The target is the phosphocarrier protein HPr from Chlamydia.

Target sequence: MSGGNDSVLHRPVEAPLMEDGELSAVFTIRNSSGIHVRPAGTIVKLFEGEECEATLTYLGKTVNARSVMSILMLGASYNGEVAVHIKGPSASRVMQKLSEVFNSGFGEL

Starting antibody Fv, with heavy and light chains each numbered sequentially: VH: QVQLVQSGAEVKKPGASVKVSCKASGYTFTSYFIHWVRQAPGQGLEWMGYIYPKDNYIKYNEKFKGKATMTSDTSASTAYMELSSLRSDDTAVYYCARYGPGSFSSLGYWGQGTTVTVSS VL: DIVMTQSPSTLSASVGDRVTITCKASQSVFSFLAWYQQKPGKAPKLLISDAFTLQSGVPSRFSGSGSGTEFTLTISSLQPDDFATYFCQQGFLYPLTFGQGTKLEIK

Here is the predicted structure of the unmutated complex.
Amino acid sequence: MSGGNDSVLHRPVEAPLMEDGELSAVFTIRNSSGIHVRPAGTIVKLFEGEECEATLTYLGKTVNARSVMSILMLGASYNGEVAVHIKGPSASRVMQKLSEVFNSGFGEL
Amino acid sequence: QVQLVQSGAEVKKPGASVKVSCKASGYTFTSYFIHWVRQAPGQGLEWMGYIYPKDNYIKYNEKFKGKATMTSDTSASTAYMELSSLRSDDTAVYYCARYGPGSFSSLGYWGQGTTVTVSS
Amino acid sequence: DIVMTQSPSTLSASVGDRVTITCKASQSVFSFLAWYQQKPGKAPKLLISDAFTLQSGVPSRFSGSGSGTEFTLTISSLQPDDFATYFCQQGFLYPLTFGQGTKLEIK
Repeated sequence: MSGGNDSVLHRPVEAPLMEDGELSAVFTIRNSSGIHVRPAGTIVKLFEGEECEATLTYLGKTVNARSVMSILMLGASYNGEVAVHIKGPSASRVMQKLSEVFNSGFGEL
Repeated sequence: QVQLVQSGAEVKKPGASVKVSCKASGYTFTSYFIHWVRQAPGQGLEWMGYIYPKDNYIKYNEKFKGKATMTSDTSASTAYMELSSLRSDDTAVYYCARYGPGSFSSLGYWGQGTTVTVSS
Repeated sequence: DIVMTQSPSTLSASVGDRVTITCKASQSVFSFLAWYQQKPGKAPKLLISDAFTLQSGVPSRFSGSGSGTEFTLTISSLQPDDFATYFCQQGFLYPLTFGQGTKLEIK
């Protein structure tokens, strides 16, 4: 159970699997096409059925992580950095999945 | 030590209902989702849905909407699943389960199962 | 829904054999794949989480590999306690879905 409002960097993989959380992490976009419709759809699907509030931030723009259109409006591109902020009982679970999905380039490497 | 202990076996006639309980201990009940999984005789495992006991947020597998109703009693650290309008093909073992330590994708703790038999 | 397909459905083997069970997903589940062992009359027991992470108390002869759409469970030297049914399960998206099972029988 760790993760504070001042944590912007990647959290350790050993984070507790208990209690509601508030987590932040920064991910690098590793796929050459960036966050187009398919990666945006993957992100939105990870939040379906999960109880949490979530935002993505890119180059100073912050959007709702549950809206494909909002994510597309970020214009997030290859080698860009996306900050993710998640609050709620699903925070650790979704953050773990997002880390894997971003690190694999959304399966487009 | 995390434990999930389920109610005993049930034999029911078609058209009846049954309520299976899952009593949790060894952890903070309201901090984790309780999943329900069924296994018909000689068949594989089917995920039925989950409940988040803190606020009774529920996600059903679409296949079981209208058949299953999930509830919880936080004062008793117990989750429930009620099956309505029972038919013979509802005969199965019903498990409650929770994600294990260090994983948000895998069910690490399981109840012992509750056999529900529906026979005419 | 993500369909999980196991092969083989039944596997006959002798104590000491190396056995491999395969699980295929209808779309990428990345590394969010679990393996379970189930013996008659018992609940499933989680063996491996996240494709390759061995659970506490599970013998080191069990190992998992793969990512994306294809995964394997390997038992390096089969023991009498290993005759059981094995299931894979994807935990990437809801609904959670399981493979149909592989029954490992003594030859």

Every structure and binding outcome described here is a computational prediction, not a measurement.

Design 1 combines heavy F33L, Y57S, P101S and F104K. In the starting Fv, the initial working design, heavy F33 rests against target R93, heavy Y57 against target E51, and heavy F104 against target S92, R93 and Q96; heavy P101 has no stable contact. The result is a large predicted loss, with no reliable binding orientation. Three aromatic rings disappear, and the new lysine may repel target R93, but these effects cannot be separated.

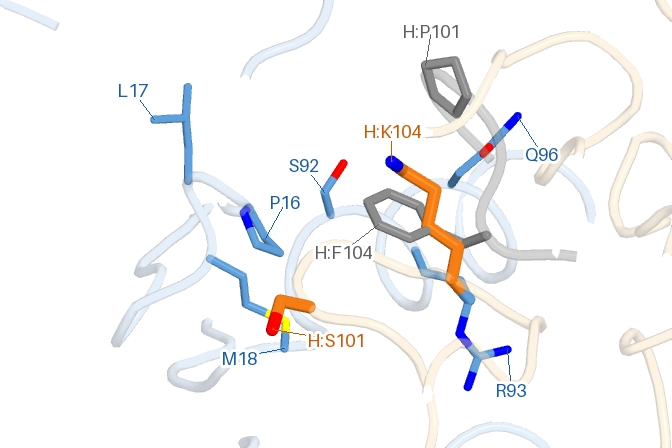
Heavy F104K and P101S are shown with target S92, R93 and Q96, with old side chains gray, new ones orange and target residues blue. Only one of the repeated predictions is pictured each time, with dashes for its possible hydrogen bonds; the text follows the consensus of the predictions, so the two can differ.

Design 2 pairs heavy Y52R with light F30L. Heavy Y52 hydrogen-bonds to target D20 and lies against P89, while light F30 covers target V101, S104 and F106. This variant is predicted to bind much more weakly, and its placement is uncertain. Arginine could in principle pair with aspartate, but both mutations remove a ring that probably fits a nonpolar surface.

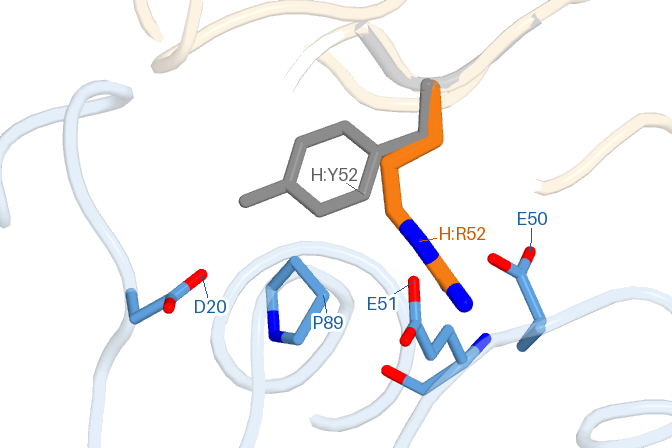
Heavy Y52R is overlaid on the working design's pose near target D20 and P89.

Design 3 makes heavy S31G, F33I, Y52K and Y99F. Heavy S31 grazes target M18, heavy F33 and Y99 both contact target R93, and heavy Y52 meets target D20 and P89. The calculation strongly disfavors the set and settles on no clear complex. Disturbing the packing around target R93 and P89 together may be the cause.

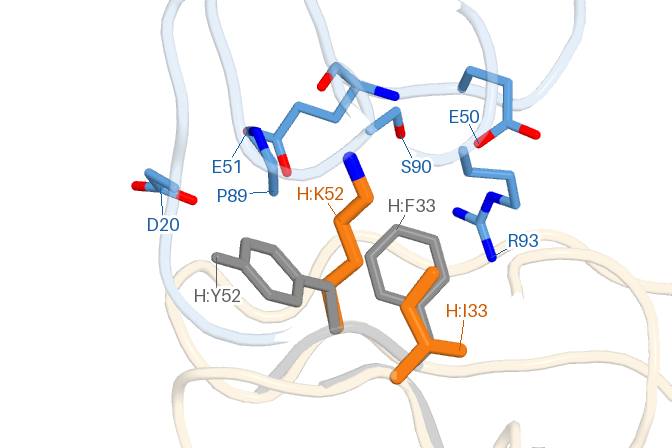
Heavy Y52K and F33I are superimposed on the working design's pose with target D20, P89 and R93.

Design 4 introduces heavy Y52F and light S31N. The tyrosine hydrogen-bonds to target D20 and contacts P89, and the serine only brushes target E100. Binding is predicted to be weaker. Heavy F52 keeps the proline contact but has no hydroxyl for the hydrogen bond, while light N31 lies against target E100 and hydrogen-bonds to it. The lost bond may be worth more than the new one, although neither mutation is tested alone.

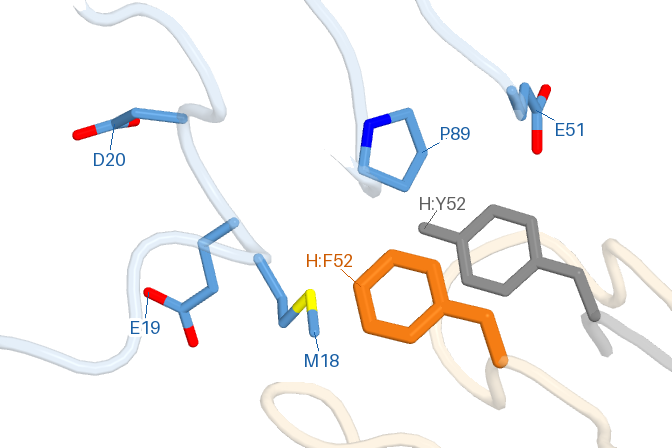
Heavy Y52F is shown beside target D20 and P89.

Design 5 carries heavy D55I and light L93V. Heavy D55 sits near the like charge of target E51, and light L93 touches target K45 and L46. The outcome is a predicted loss. Heavy I55 makes only glancing contact with target E51 and P89. The shorter light V93 retains target K45 but no longer reaches L46, and light Q27 gains a hydrogen bond to target K45. Lost hydrophobic packing plausibly outweighs both that bond and the relief of charge repulsion.

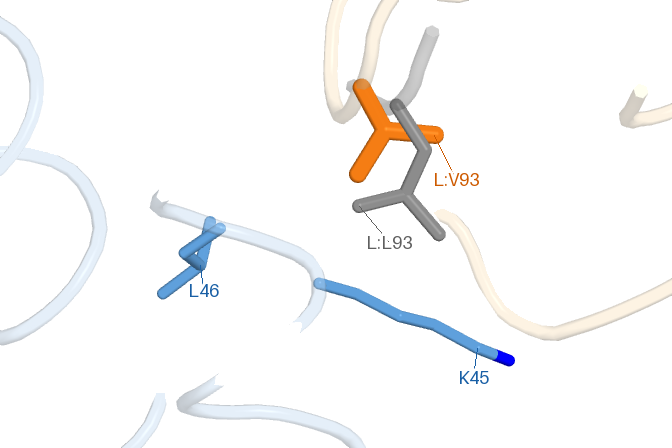
Light L93V appears with target K45 and L46.

Design 6 joins heavy Y32V, S103T and F104W with light F32K. Heavy Y32 contacts target M18, heavy S103 has no regular partner, heavy F104 covers target S92, R93 and Q96, and light F32 lies on target K97 and E100. The combination is predicted to be severely damaging and yields no dependable pose. Tryptophan may crowd the helix, and lysine may be unwelcome beside target K97.

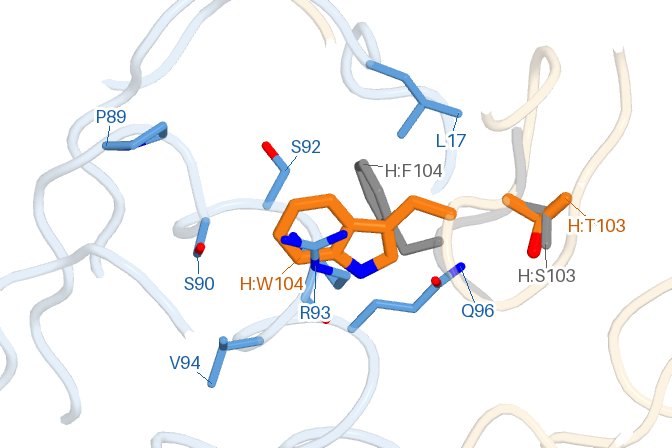
Heavy F104W and S103T are overlaid on the working design's pose with target L17, S92, R93 and Q96.

Design 7 contains heavy Y52R, D55E and Y57F plus light S31D. Heavy Y52 engages target D20 and P89, heavy D55 and Y57 adjoin target E51, and light S31 skims target E100. Much weaker binding is predicted, without a well-defined interface. The tyrosine is again lost, and both new carboxylates would probably lie near target glutamates.

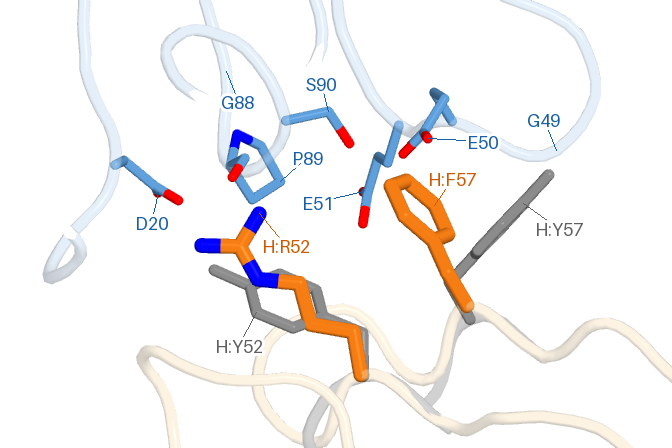
Heavy Y52R and Y57F are placed on the working design's pose near target D20, E51 and P89.

Design 8 adds a hydroxyl to each of two rings through heavy F33Y and F104Y. Both phenylalanines contact target R93, and heavy F104 also meets target S92 and Q96. The pair is strongly disfavored by the calculation. No trustworthy contacts are available to explain this, though burying a hydroxyl without a partner is generally costly.

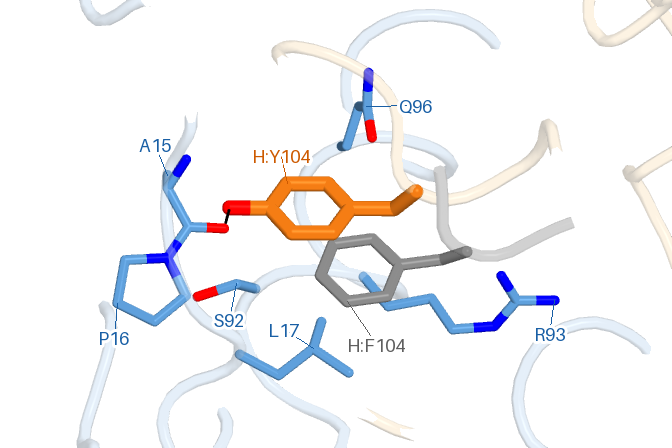
Heavy F104Y is shown with target L17, S92, R93 and Q96.

Design 9 combines heavy S31N and Y52Q with light S31P and F92Y. The heavy and light serines graze target M18 and E100, respectively, and heavy Y52 meets target D20 and P89. Light F92 nestles against target L46 and V101, and its backbone hydrogen-bonds to target K97. A large predicted loss follows, leaving the orientation unresolved. Proline may distort its loop, and the added hydroxyl may suit the nonpolar patch poorly.

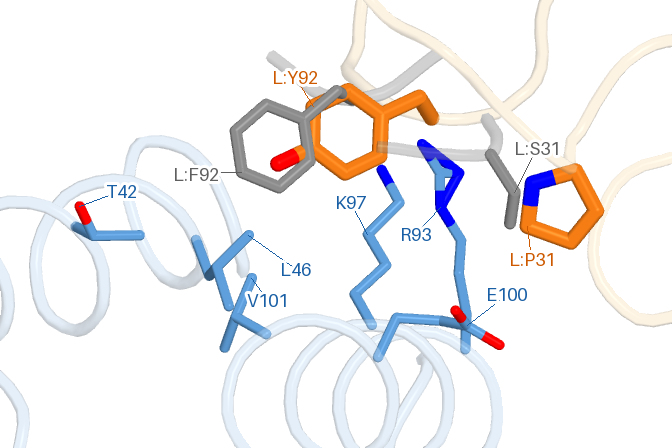
Light F92Y and S31P appear with target L46, K97, E100 and V101.

Design 10 makes heavy Y99W and G100R with light L93K and Y94L. Heavy Y99 contacts target R93, whereas heavy G100 has no lasting contact. Light L93 touches target K45 and L46, and light Y94 lies against target E50 and hydrogen-bonds to R93. These mutations are predicted to be highly damaging, and no convincing complex emerges. Leucine cannot keep the tyrosine's hydrogen bond, and the added positive charges may repel target R93 and K45.

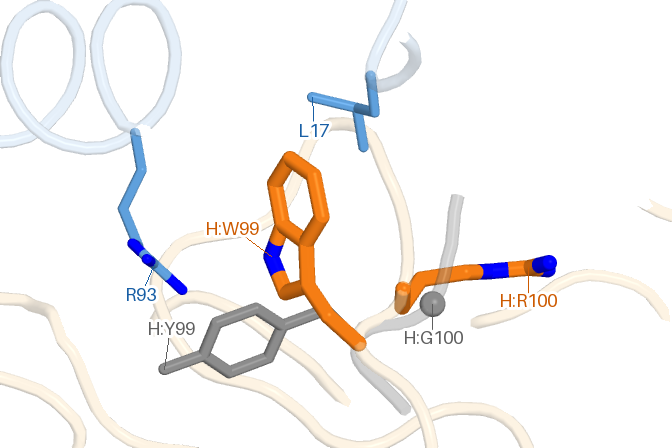
Heavy Y99W and G100R are superimposed on the working design's pose with target L17 and R93.

Design 11 introduces heavy F104D and light L93D. The old side chains cover target S92, R93 and Q96 and target K45 and L46, respectively. The Fv is predicted to bind far more weakly and cannot be placed reliably. Although each site offers a positive charge, the result suggests that nonpolar packing matters more there than a possible salt bridge.

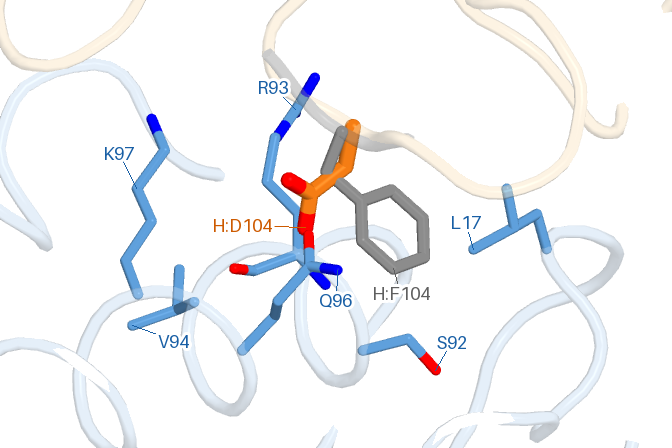
Heavy F104D is overlaid on the working design's pose beside target S92, R93 and Q96.

Design 12 pairs heavy S103G with light F30L. The serine has no stable contact, while the phenylalanine spans target V101, S104 and F106. The predicted loss is large, and the geometry is uncertain. Light F30L also occurs in design 2, which casts suspicion on losing this ring, although glycine could also loosen heavy CDR3.

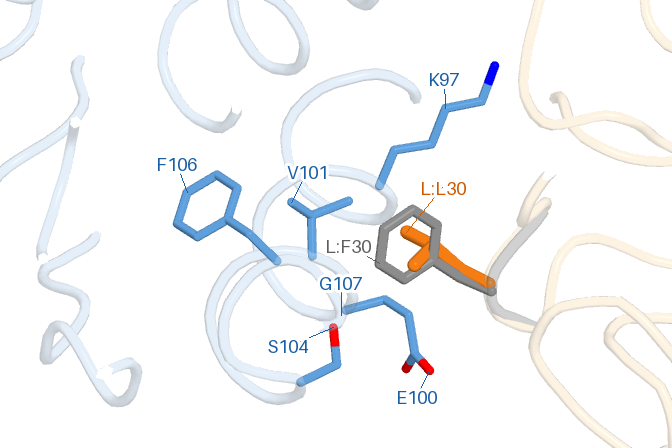
Light F30L is placed on the working design's pose near target V101, S104 and F106.

Design 13, still built on the starting Fv, makes heavy D55S, Y57L, G102N and F104I. Heavy D55 and Y57 adjoin target E51, heavy G102 has no regular partner, and heavy F104 covers target S92, R93 and Q96. This variant is predicted to bind more tightly and becomes the working design, carrying all four mutations forward. Heavy L57 contacts target E51 and P89, and heavy I104 contacts target L17, R93 and Q96; heavy S55 and N102 make no consistent contact. Target E19 gains a backbone-to-backbone hydrogen bond with heavy S31 and packing from heavy F33. Removing a repulsive charge and fitting branched aliphatic side chains may both help, but no single mutation can be credited.

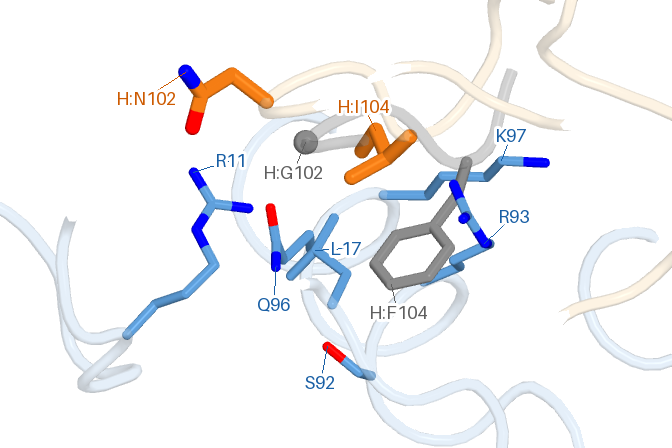
Heavy F104I and G102N are shown with target R11, L17, R93 and Q96.

Design 14 combines heavy F33Q with the reversion heavy I104F. In the working design, heavy F33 rests on target E19 and heavy I104 on target L17, R93 and Q96. The calculation strongly disfavors the pair, and neither mutation is kept. Heavy Q33 scarcely reaches target R93, which is also the only packing partner of heavy F104. Heavy S31 and Y52 lose their contacts with target E19, and heavy Y32 loses target L17, suggesting that the disruption spreads across the heavy-chain loops.

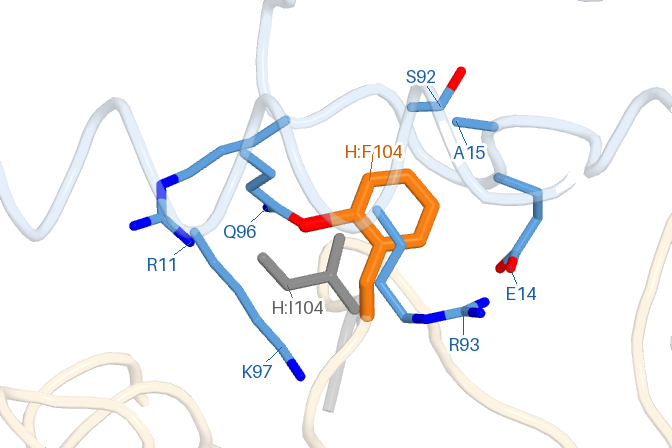
Heavy I104F appears beside target R93, Q96 and K97.

Design 15 carries heavy F33N and I104Y with light F30L and F92L. Heavy F33 touches target E19, and heavy I104 touches target L17, R93 and Q96. Light F30 covers target V101 and F106, while light F92 covers target T42, L46 and V101 and bonds through its backbone to K97. Far weaker binding is predicted, with no credible pose, so the working design stands. Shrinking both light-chain side chains probably leaves the hydrophobic patch poorly covered, and the polar heavy-chain replacements may add to the cost.

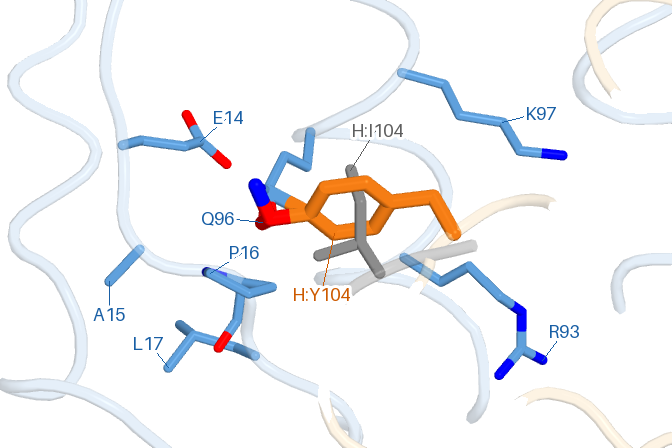
Heavy I104Y is shown with target L17, R93 and Q96.

Design 16 makes heavy Y50R and L57I. In the working design, heavy Y50 only grazes target G49 and E50, and heavy L57 contacts target E51 and P89. The pair is predicted to be advantageous, and both mutations are retained. Heavy R50 hydrogen-bonds to the backbone of target G49, as the tyrosine does in the starting Fv. Heavy I57 keeps the contact with target E51, and light F30 gains target E100 and S104. A long, positively charged donor plausibly suits this acidic loop, though the arginine's contribution is not isolated.

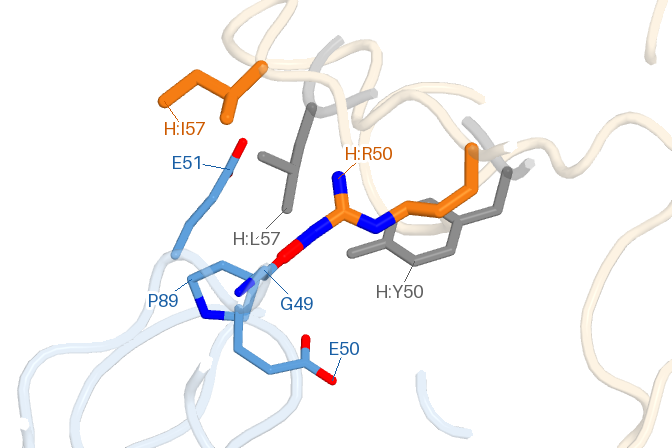
Heavy Y50R and L57I appear with target G49, E50, E51 and P89.

Design 16 is the best of the series and is predicted to bind much more tightly than the starting Fv, with a confidently modelled interface. It differs from the start by heavy Y50R, D55S, Y57I, G102N and F104I, and its light chain is unchanged.

Final sequence: VH: QVQLVQSGAEVKKPGASVKVSCKASGYTFTSYFIHWVRQAPGQGLEWMGRIYPKSNIIKYNEKFKGKATMTSDTSASTAYMELSSLRSDDTAVYYCARYGPNSISSLGYWGQGTTVTVSS VL: DIVMTQSPSTLSASVGDRVTITCKASQSVFSFLAWYQQKPGKAPKLLISDAFTLQSGVPSRFSGSGSGTEFTLTISSLQPDDFATYFCQQGFLYPLTFGQGTKLEIK

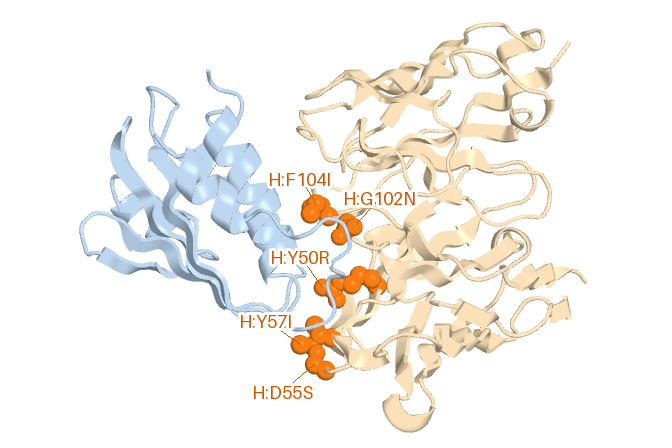
The whole final complex is shown with the target pale blue, the binder pale orange and side chains that differ from the start as orange spheres.

Against this target's helices, the predictions favor nonpolar side chains, even beside charged residues, whose long carbon stems offer packing surface. Light F30 and F92 place rings on the patch formed by target L46, V101 and F106, light L93 reaches target K45 and L46, and light F32 covers target K97 and E100. Heavy F33, Y99 and the aliphatic I104 gather around target R93. Hydrogen bonds supplement this packing, from the backbones of light G91 and F92 to target K97 and from light S31 to target E100.

Along the target's loops, the favored design supplies polar partners. Heavy Y52 and K54 give target D20 a hydrogen bond and a salt bridge, heavy R50 bonds to the backbone of target G49, and light Y94 bonds to target E50. In the final model, heavy N102 also hydrogen-bonds to target R11 and the V13 backbone, and heavy Y32 lies along target P16 to M18. Near target E51, the preferred combination is uncharged, with a small serine at heavy 55 and isoleucine at heavy 57.

The predictions argue against replacing heavy F33 or Y52, shrinking the light chain's hydrophobic contacts, or putting a charge or a larger ring at heavy 104. Because every design changes several residues, these preferences are inferences from combinations of mutations.